Nanobody replacements against a DUF86 domain-containing protein

Target sequence: MSKRDWRLFLIDMLESIEKIESYISGVSRDGFLKDEKTKDAVVRNLEIIGEAANQIPEENRKRYNDVPWTQIVGLRNRLIHGYFVVDYEIVWNVISGELSDLKIRIKKILEREGL

Starting nanobody sequence: DVQLVESGGGLVHPGGSLRLSCAASGRTFFLGQMGWFRQAPGKDREFVAAILLADGSTYYADSVQGRFTISRDNDKNSVYLQMNSLKPEDTAVYYCAATQSDEPVTDPSEYDYWGRGTQVTVSS

A model of the two together, with the target as the first chain:
């Protein structure tokens, strides 16, 4: 795939958000915190979301200024405390309470770009 | 969702100072900037100042440049507006506002979240 088709990075973001939603469907906070496999899968997909956003050219990101691009690109670093310690309480708050709005905004961009 | 609570308004003489505070709570993880708007009686809501949360960059309306300073406390999800050399034309209800955009925006319609406002009155 050509690196010039930046819209595929939006699709990568959307797919990773949807994977996270699937992984935690019907899962309680306490259930999530006890489930090492689900925690690892969620963190991996949050990293994919941040990397995909980072690959989108600045000019394209500026056209959609209602998306918090800088915060998304920095997502991995914002979830890690100290030396490689993931803050799973913050992870839970983000995946249960904040990703749905981001998903809506990404879908709107895809619609406007013809996808 | 996001709740914004202002404080610090009041009555002050011309030339005086006030410090406004805004505390953000709720779904704040993806907020991109916070700022202040004001509305005088009979006028439209106008931009005052904003701060970009990722890097701390600030920007101001021309009418307050050099007199007002916006700042933040990352630990408390709080933003402050230090207002010096206050004039009667600064009299207004001051609103804290927030948006996910990380590009400078001054149009009130670009801000998703609003506080209830705090009154600032500058009078002899």
């Amino acid at each position: 795939m050509s690196k010039r088709d930046w819209r595929l990075f939006l699709i990568d973001m959307l797919e990773s958000i949807e994977k996270i939603e699937s992984y935690i469907s019907g899962v309680s906070r306490d259930g999530f915190l006890k489930d090492e496999k689900t925690k690892d899968a969620v963190v991996r997909n949050l990293e994919i979301i941040g990397e995909a956003a980072n690959q989108i050219p600045e000019e394209n990101r500026k056209r959609y200024n209602d998306v918090p691009w800088t915060q998304i690109v920095g997502l991995r670093n914002r979830l890690i405390h100290g030396y490689f310690v993931v803050d799973y309480e913050i992870v839970w708050n983000v995946i249960s309470g904040e990703l749905s709005d981001l998903k809506i905004r990404i879908k709107k961009i895809l619609e406007r770009e013809g996808l | 969702d996001v709740q914004l609570v202002e404080s610090g308004g009041g009555l002050v003489h011309p030339g005086g100072s006030l410090r406004l505070s805004c505390a953000a709570s709720g779904r704040t993880f993806f907020l991109g900037q916070m700022g202040w708007f004001r509305q005088a009686p009979g006028k439209d809501r106008e931009f005052v100042a904003a701060i970009l949360l990722a890097d701390g960059s600030t920007y101001y309306a021309d009418s307050v440049q050099g007199r007002f300073t916006i700042s933040r406390d990352n630990d408390k999800n709080s933003v402050y507006l230090q207002m010096n050399s206050l004039k009667p034309e600064d009299t207004a209800v001051y609103y804290c506002a927030a948006t996910q955009s990380d590009e400078p925006v001054t149009d009130p319609s670009e801000y998703d979240y609003w506080g209830r406002g705090t009154q600032v009155t500058v009078s002899s």

The site is a mostly helical face of the target, spanning N65 to R78 and E89 to R105, that mixes aliphatic and charged side chains. Structures and effects on binding are all predicted, not measured. Numbering runs sequentially along each chain rather than by an antibody scheme, and residues are the nanobody's unless marked as the target's. Each mutant is compared with the template, the best design so far, which begins as the starting nanobody.

1. F29N/L31G in CDR1 with A54M in CDR2 is predicted to impair binding. Neither this mutant nor the start has a reliable pose, so contacts cannot explain the result.

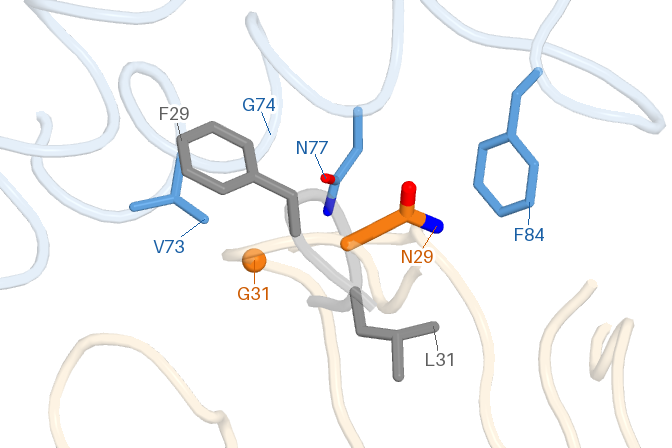
F29N/L31G near target V73, G74, N77 and F84, with the old binder overlaid on the new pose (old side chains gray, new orange, target blue). The close-ups each come from a single predicted structure, whose polar contacts are dashed; some don't hold up in repeat predictions, and the text doesn't count them.

2. L52K in CDR2 with Q100I/E103R in CDR3 is expected to enhance affinity. A defined pose appears: I100 lies against target P68, D101, L102 and R105, R103 hydrogen-bonds to target N65, and K52 has no consistent partner. A nonpolar anchor at 100 may help, though no replacement is isolated. All three enter the template.

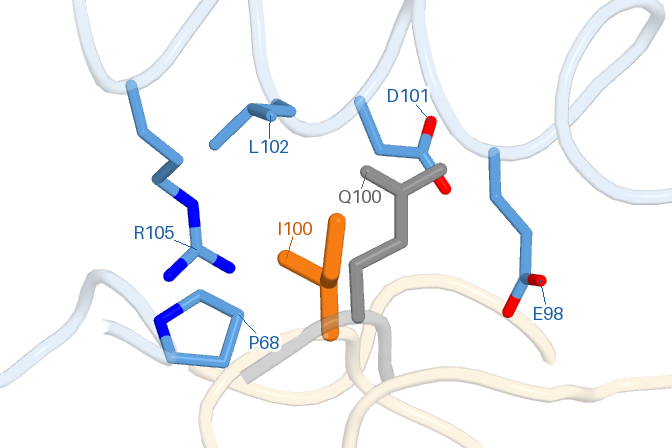
Q100I near target P68, D101, L102 and R105, with the old binder overlaid on the new pose.

3. For A54L in CDR2, the predicted effect is negative. A54 rests against target Q71, whereas with leucine the nanobody no longer docks convincingly. The larger side chain may be hard to accommodate in this template, which stays unchanged.

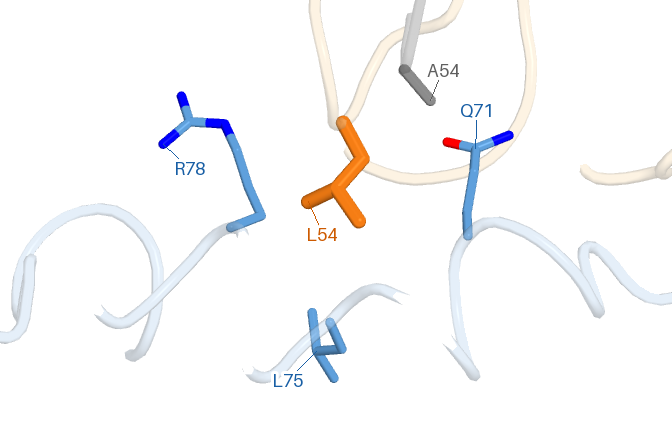
A54L beside target Q71, L75 and R78.

4. A54L/S57D in CDR2 with I100F in CDR3 is predicted to stabilize the complex. L54 now reaches beyond target Q71 to L75 and R78, and its backbone hydrogen-bonds to that arginine. F100 keeps the isoleucine's partners, while D57 stays off the interface. R27 trades packing for a salt bridge with target E98, and S101 and D102 gain hydrogen bonds to the target backbone. The effect of leucine at 54 evidently depends on context. All three are kept.

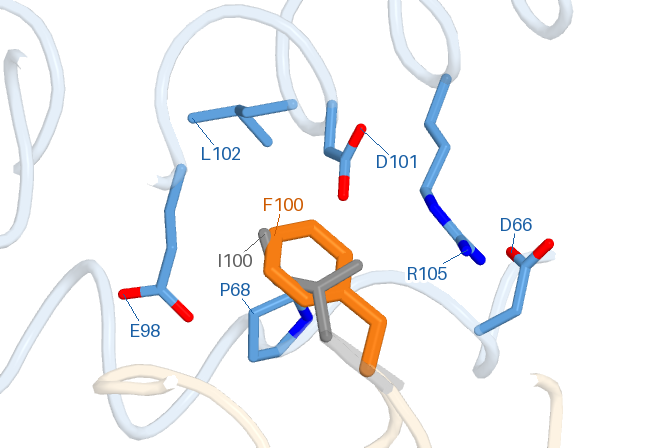
I100F among target P68, E98, D101, L102 and R105.

5. F30I in CDR1 is predicted to improve binding. Isoleucine retains the contacts with target I90 and N93 and the backbone hydrogen bond to target E98, and adds target V94. A compact branched side chain seems to fit this aliphatic patch better than a ring. I30 joins the template.

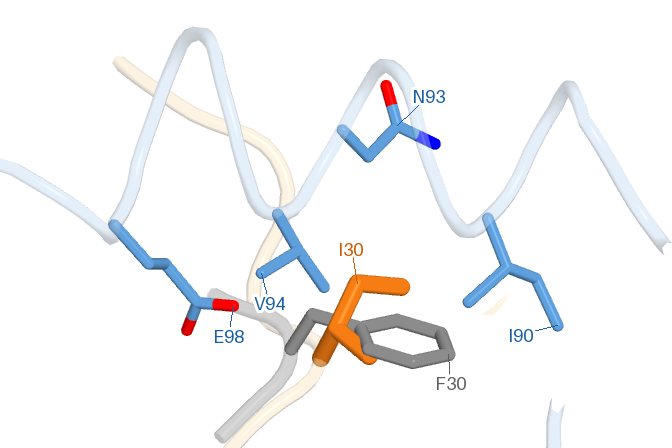
F30I beside target I90, N93, V94 and E98.

6. I30F/L54G/R103E, one replacement in each CDR, is expected to reduce affinity sharply. F30 shifts toward target L75, R78 and L79, G54 only grazes target Q71 and R78, and E103 loses the hydrogen bond to target N65. The salt bridge from D55 to target R78 also goes. The cost may be shared among these changes.

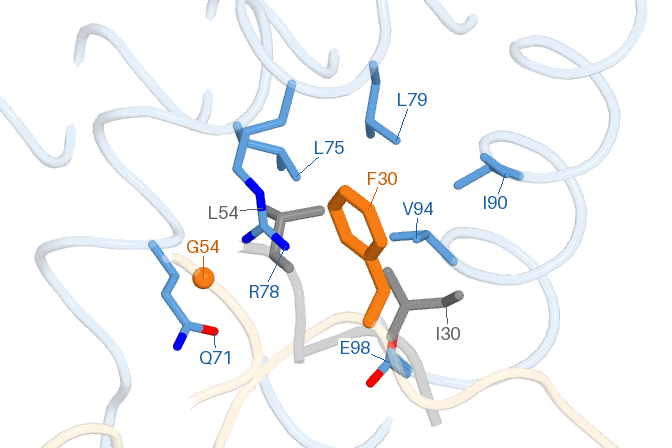
I30F/L54G with target Q71, L75, R78, L79, I90 and V94.

7. I30F/Q33P in CDR1 with K52L in CDR2 has a strongly negative predicted effect. No dependable pose remains. Q33 and K52 have little contact to lose, so proline may be distorting the loop, adding to the known predicted cost of phenylalanine at 30.

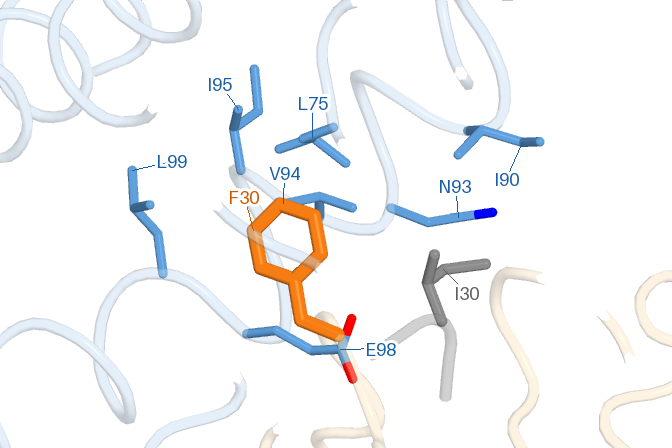
I30F near target I90, N93, V94 and E98, with the mutant overlaid on the template's pose.

8. L54T/D55N in CDR2 with F100L in CDR3 is predicted to destabilize the complex severely. Docking becomes uncertain. Threonine offers less nonpolar surface to target Q71 and R78, neutral asparagine cannot keep the salt bridge to that arginine, and leucine removes the ring beside target P68. Any of these could contribute.

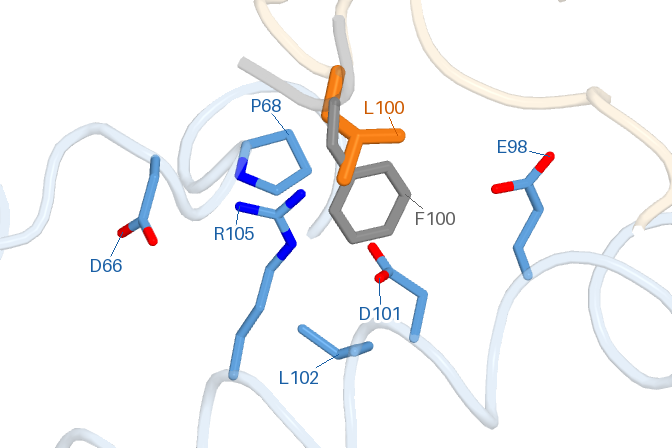
F100L among target P68, D101, L102 and R105.

9. F100I alone, in CDR3, is predicted to impair binding greatly. Isoleucine still meets target P68, D101 and R105 but loses L102. The broader phenyl ring probably fills this space better, which suggests that it contributed to the gain in mutant 4.

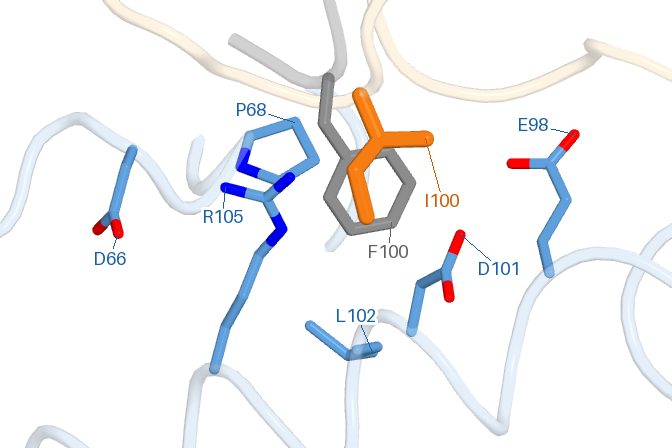
F100I beside target P68, D101, L102 and R105.

10. With V105L/E110N in CDR3, the predicted effect is positive. Neither position holds a lasting target contact before or after, so the benefit is presumably indirect. T28 and the F29 backbone gain hydrogen bonds to target E98, while a few other CDR1 contacts, including that of I30 with target N93, lapse. Both replacements are carried forward.

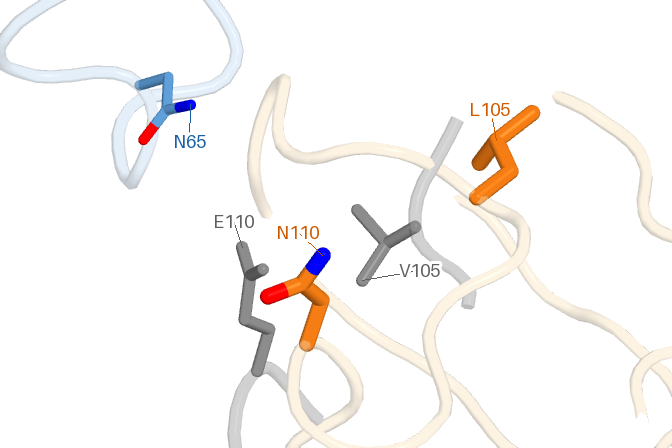
V105L/E110N, with target N65.

11. P104Y/D112Y in CDR3 is expected to reduce affinity markedly. P104 and D112 only brush target N65 and R105, respectively, and neither tyrosine builds a substantial contact. T28, L31 and L54 each lose a packing partner, although L31 picks up target P68. Losing proline's rigidity, or an acid near target R105, may be responsible.

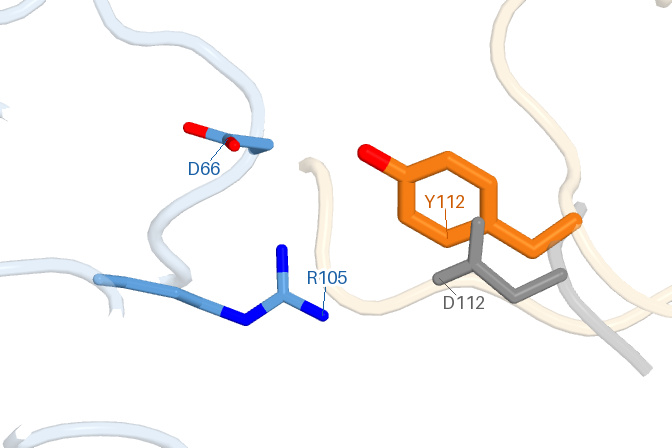
D112Y near target D66 and R105.

12. T28L/L31K in CDR1 is predicted to destabilize the complex substantially. The pose becomes unreliable. Leucine cannot make the side-chain hydrogen bond from T28 to target E98, and lysine puts a charge where L31 nestles against target Q71, L75 and V94. Both changes plausibly mismatch their surroundings.

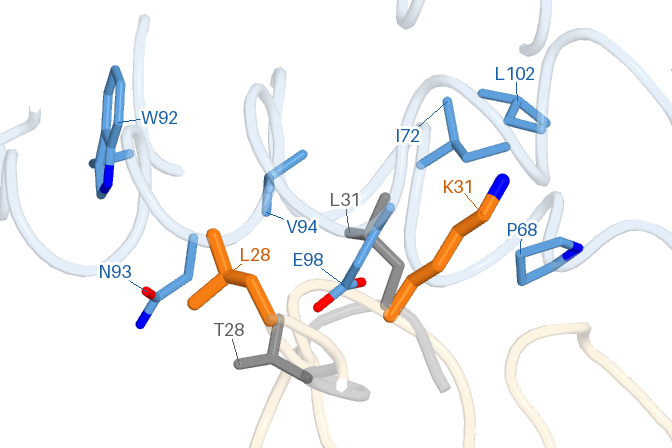
T28L/L31K near target I72, N93, V94 and E98, with the mutant overlaid on the template's pose.

13. T99R in CDR3 is expected to enhance affinity. Neither residue engages the target consistently. L31 gains target I72 and framework N74 gains target I90, while L54 leaves target Q71. The loops may settle differently, but the contacts give no direct explanation. R99 enters the template.

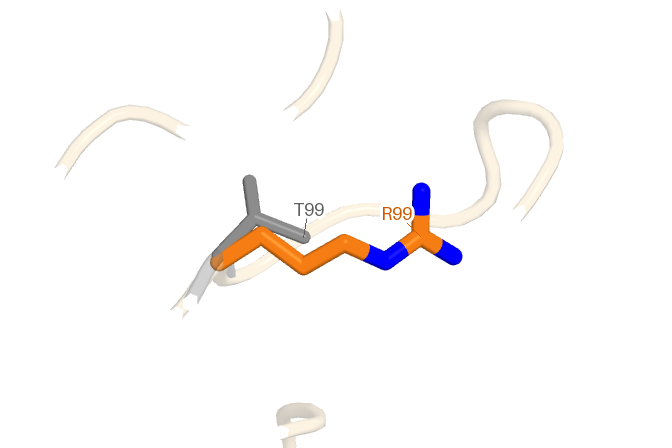
T99R, with no target residue close enough to be drawn.

14. For K52L in CDR2 with F100Y/R103E in CDR3, the predicted effect is strongly negative. L52 touches target Q71 as lysine does. Y100 hydrogen-bonds to target E98 but loses target D101 and L102, and E103 gives up the hydrogen bonds to target N65. I30, L31 and N74 also lose packing, and a regained salt bridge from D55 to target R78 does not compensate. The added hydroxyl may pull the ring out of place.

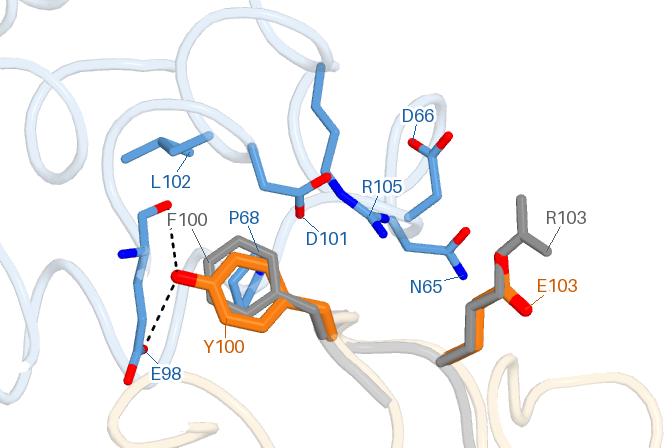
F100Y/R103E with target N65, P68, E98, D101, L102 and R105.

15. R27N/L54I/D112I, spread over the three CDRs, is predicted to impair binding severely. No credible pose survives. The template's salt bridges from R27 to target D101 and from D112 to target R105 both lose a charge, and isoleucine changes the shape presented to target G74, L75 and R78. Their separate costs are unresolved.

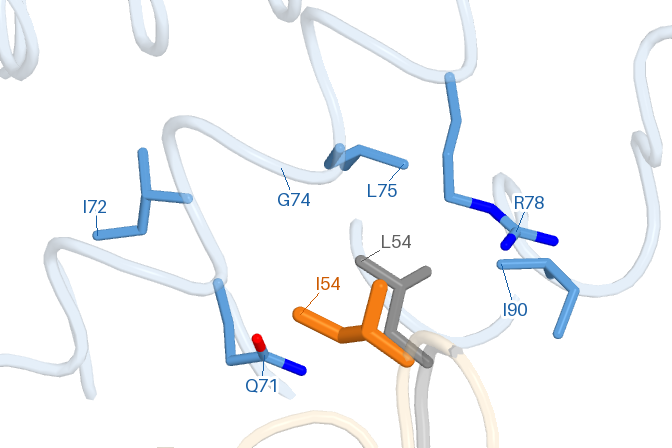
L54I near target G74, L75 and R78, with the mutant overlaid on the template's pose.

16. R27M in CDR1 is expected to reduce affinity. The salt bridge to target D101 gives way to a glancing contact with target G97, and F100 slips from target L102 and R105. Methionine is long but uncharged, so arginine's charge probably matters beside this acidic stretch.

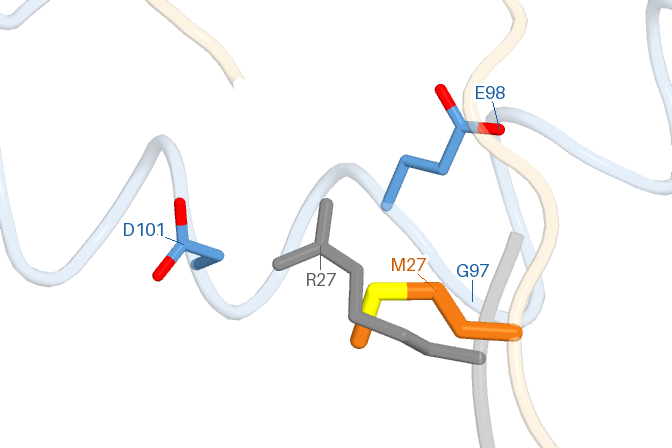
R27M near target G97, E98 and D101.

17. I30L/L54I/R103Y, one replacement per CDR, is predicted to destabilize the complex. L30 keeps target I90 and V94, I54 loses target G74, and Y103 lies against target N65 and D66 without arginine's hydrogen bonds. Framework R72 and D75 approach like charges, target R78 and D87. Lost hydrogen bonds and repulsion may both contribute.

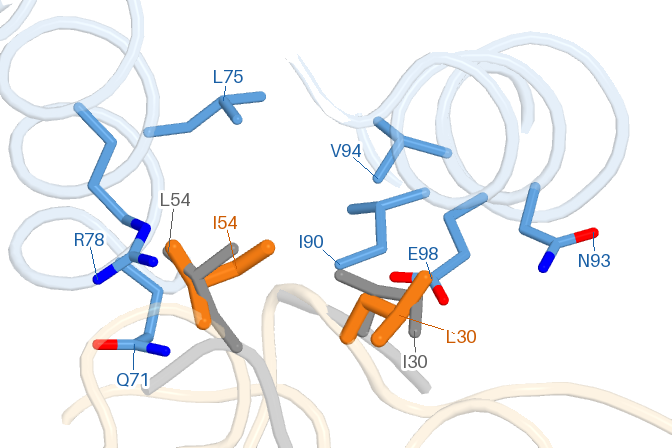
I30L/L54I with target L75, R78, I90, N93 and V94.

The best design is mutant 13, carrying F30I/L52K/A54L/S57D/T99R/Q100F/E103R/V105L/E110N. It has a confidently modelled interface and is predicted to bind far better than the start.

Final nanobody sequence: DVQLVESGGGLVHPGGSLRLSCAASGRTFILGQMGWFRQAPGKDREFVAAIKLLDGDTYYADSVQGRFTISRDNDKNSVYLQMNSLKPEDTAVYYCAARFSDRPLTDPSNYDYWGRGTQVTVSS

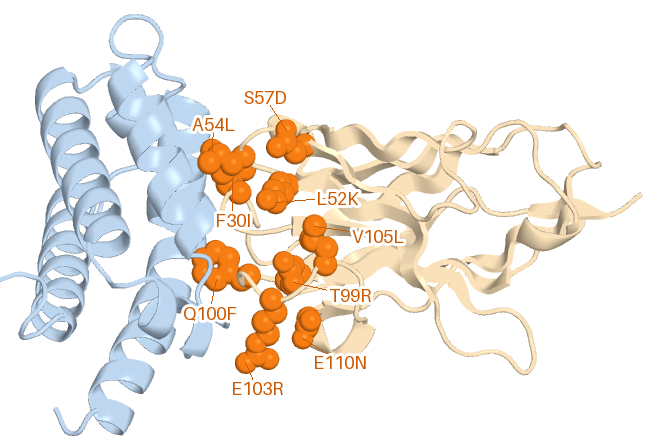
The final complex, with the target pale blue, the nanobody pale orange and side chains that differ from the start as orange spheres.

The predictions favor nonpolar anchors bordered by polar contacts. Single replacements give the clearest support: phenylalanine at 100 against target P68 and L102, isoleucine at 30 against target I90 and V94, and arginine at 27 facing target D101. Arginine at 99 is also favored, without a direct contact.

Support for the other positions comes from contacts and combined replacements. L31 and L54 cover the target helix from Q71 to R78, although L54 is unfavorable in an earlier template. T28 and the CDR1 backbone hydrogen-bond to target E98, D102 and R103 bond to the target segment from N65 to T70, and D112 pairs with target R105.

The predictions argue against isoleucine in place of the ring at 100, a ring at 30 and loss of the charge at 27. Less certainly, they disfavor lysine at 31, glycine or β-branched residues at 54, glutamate at 103 and removal of the acid at 112.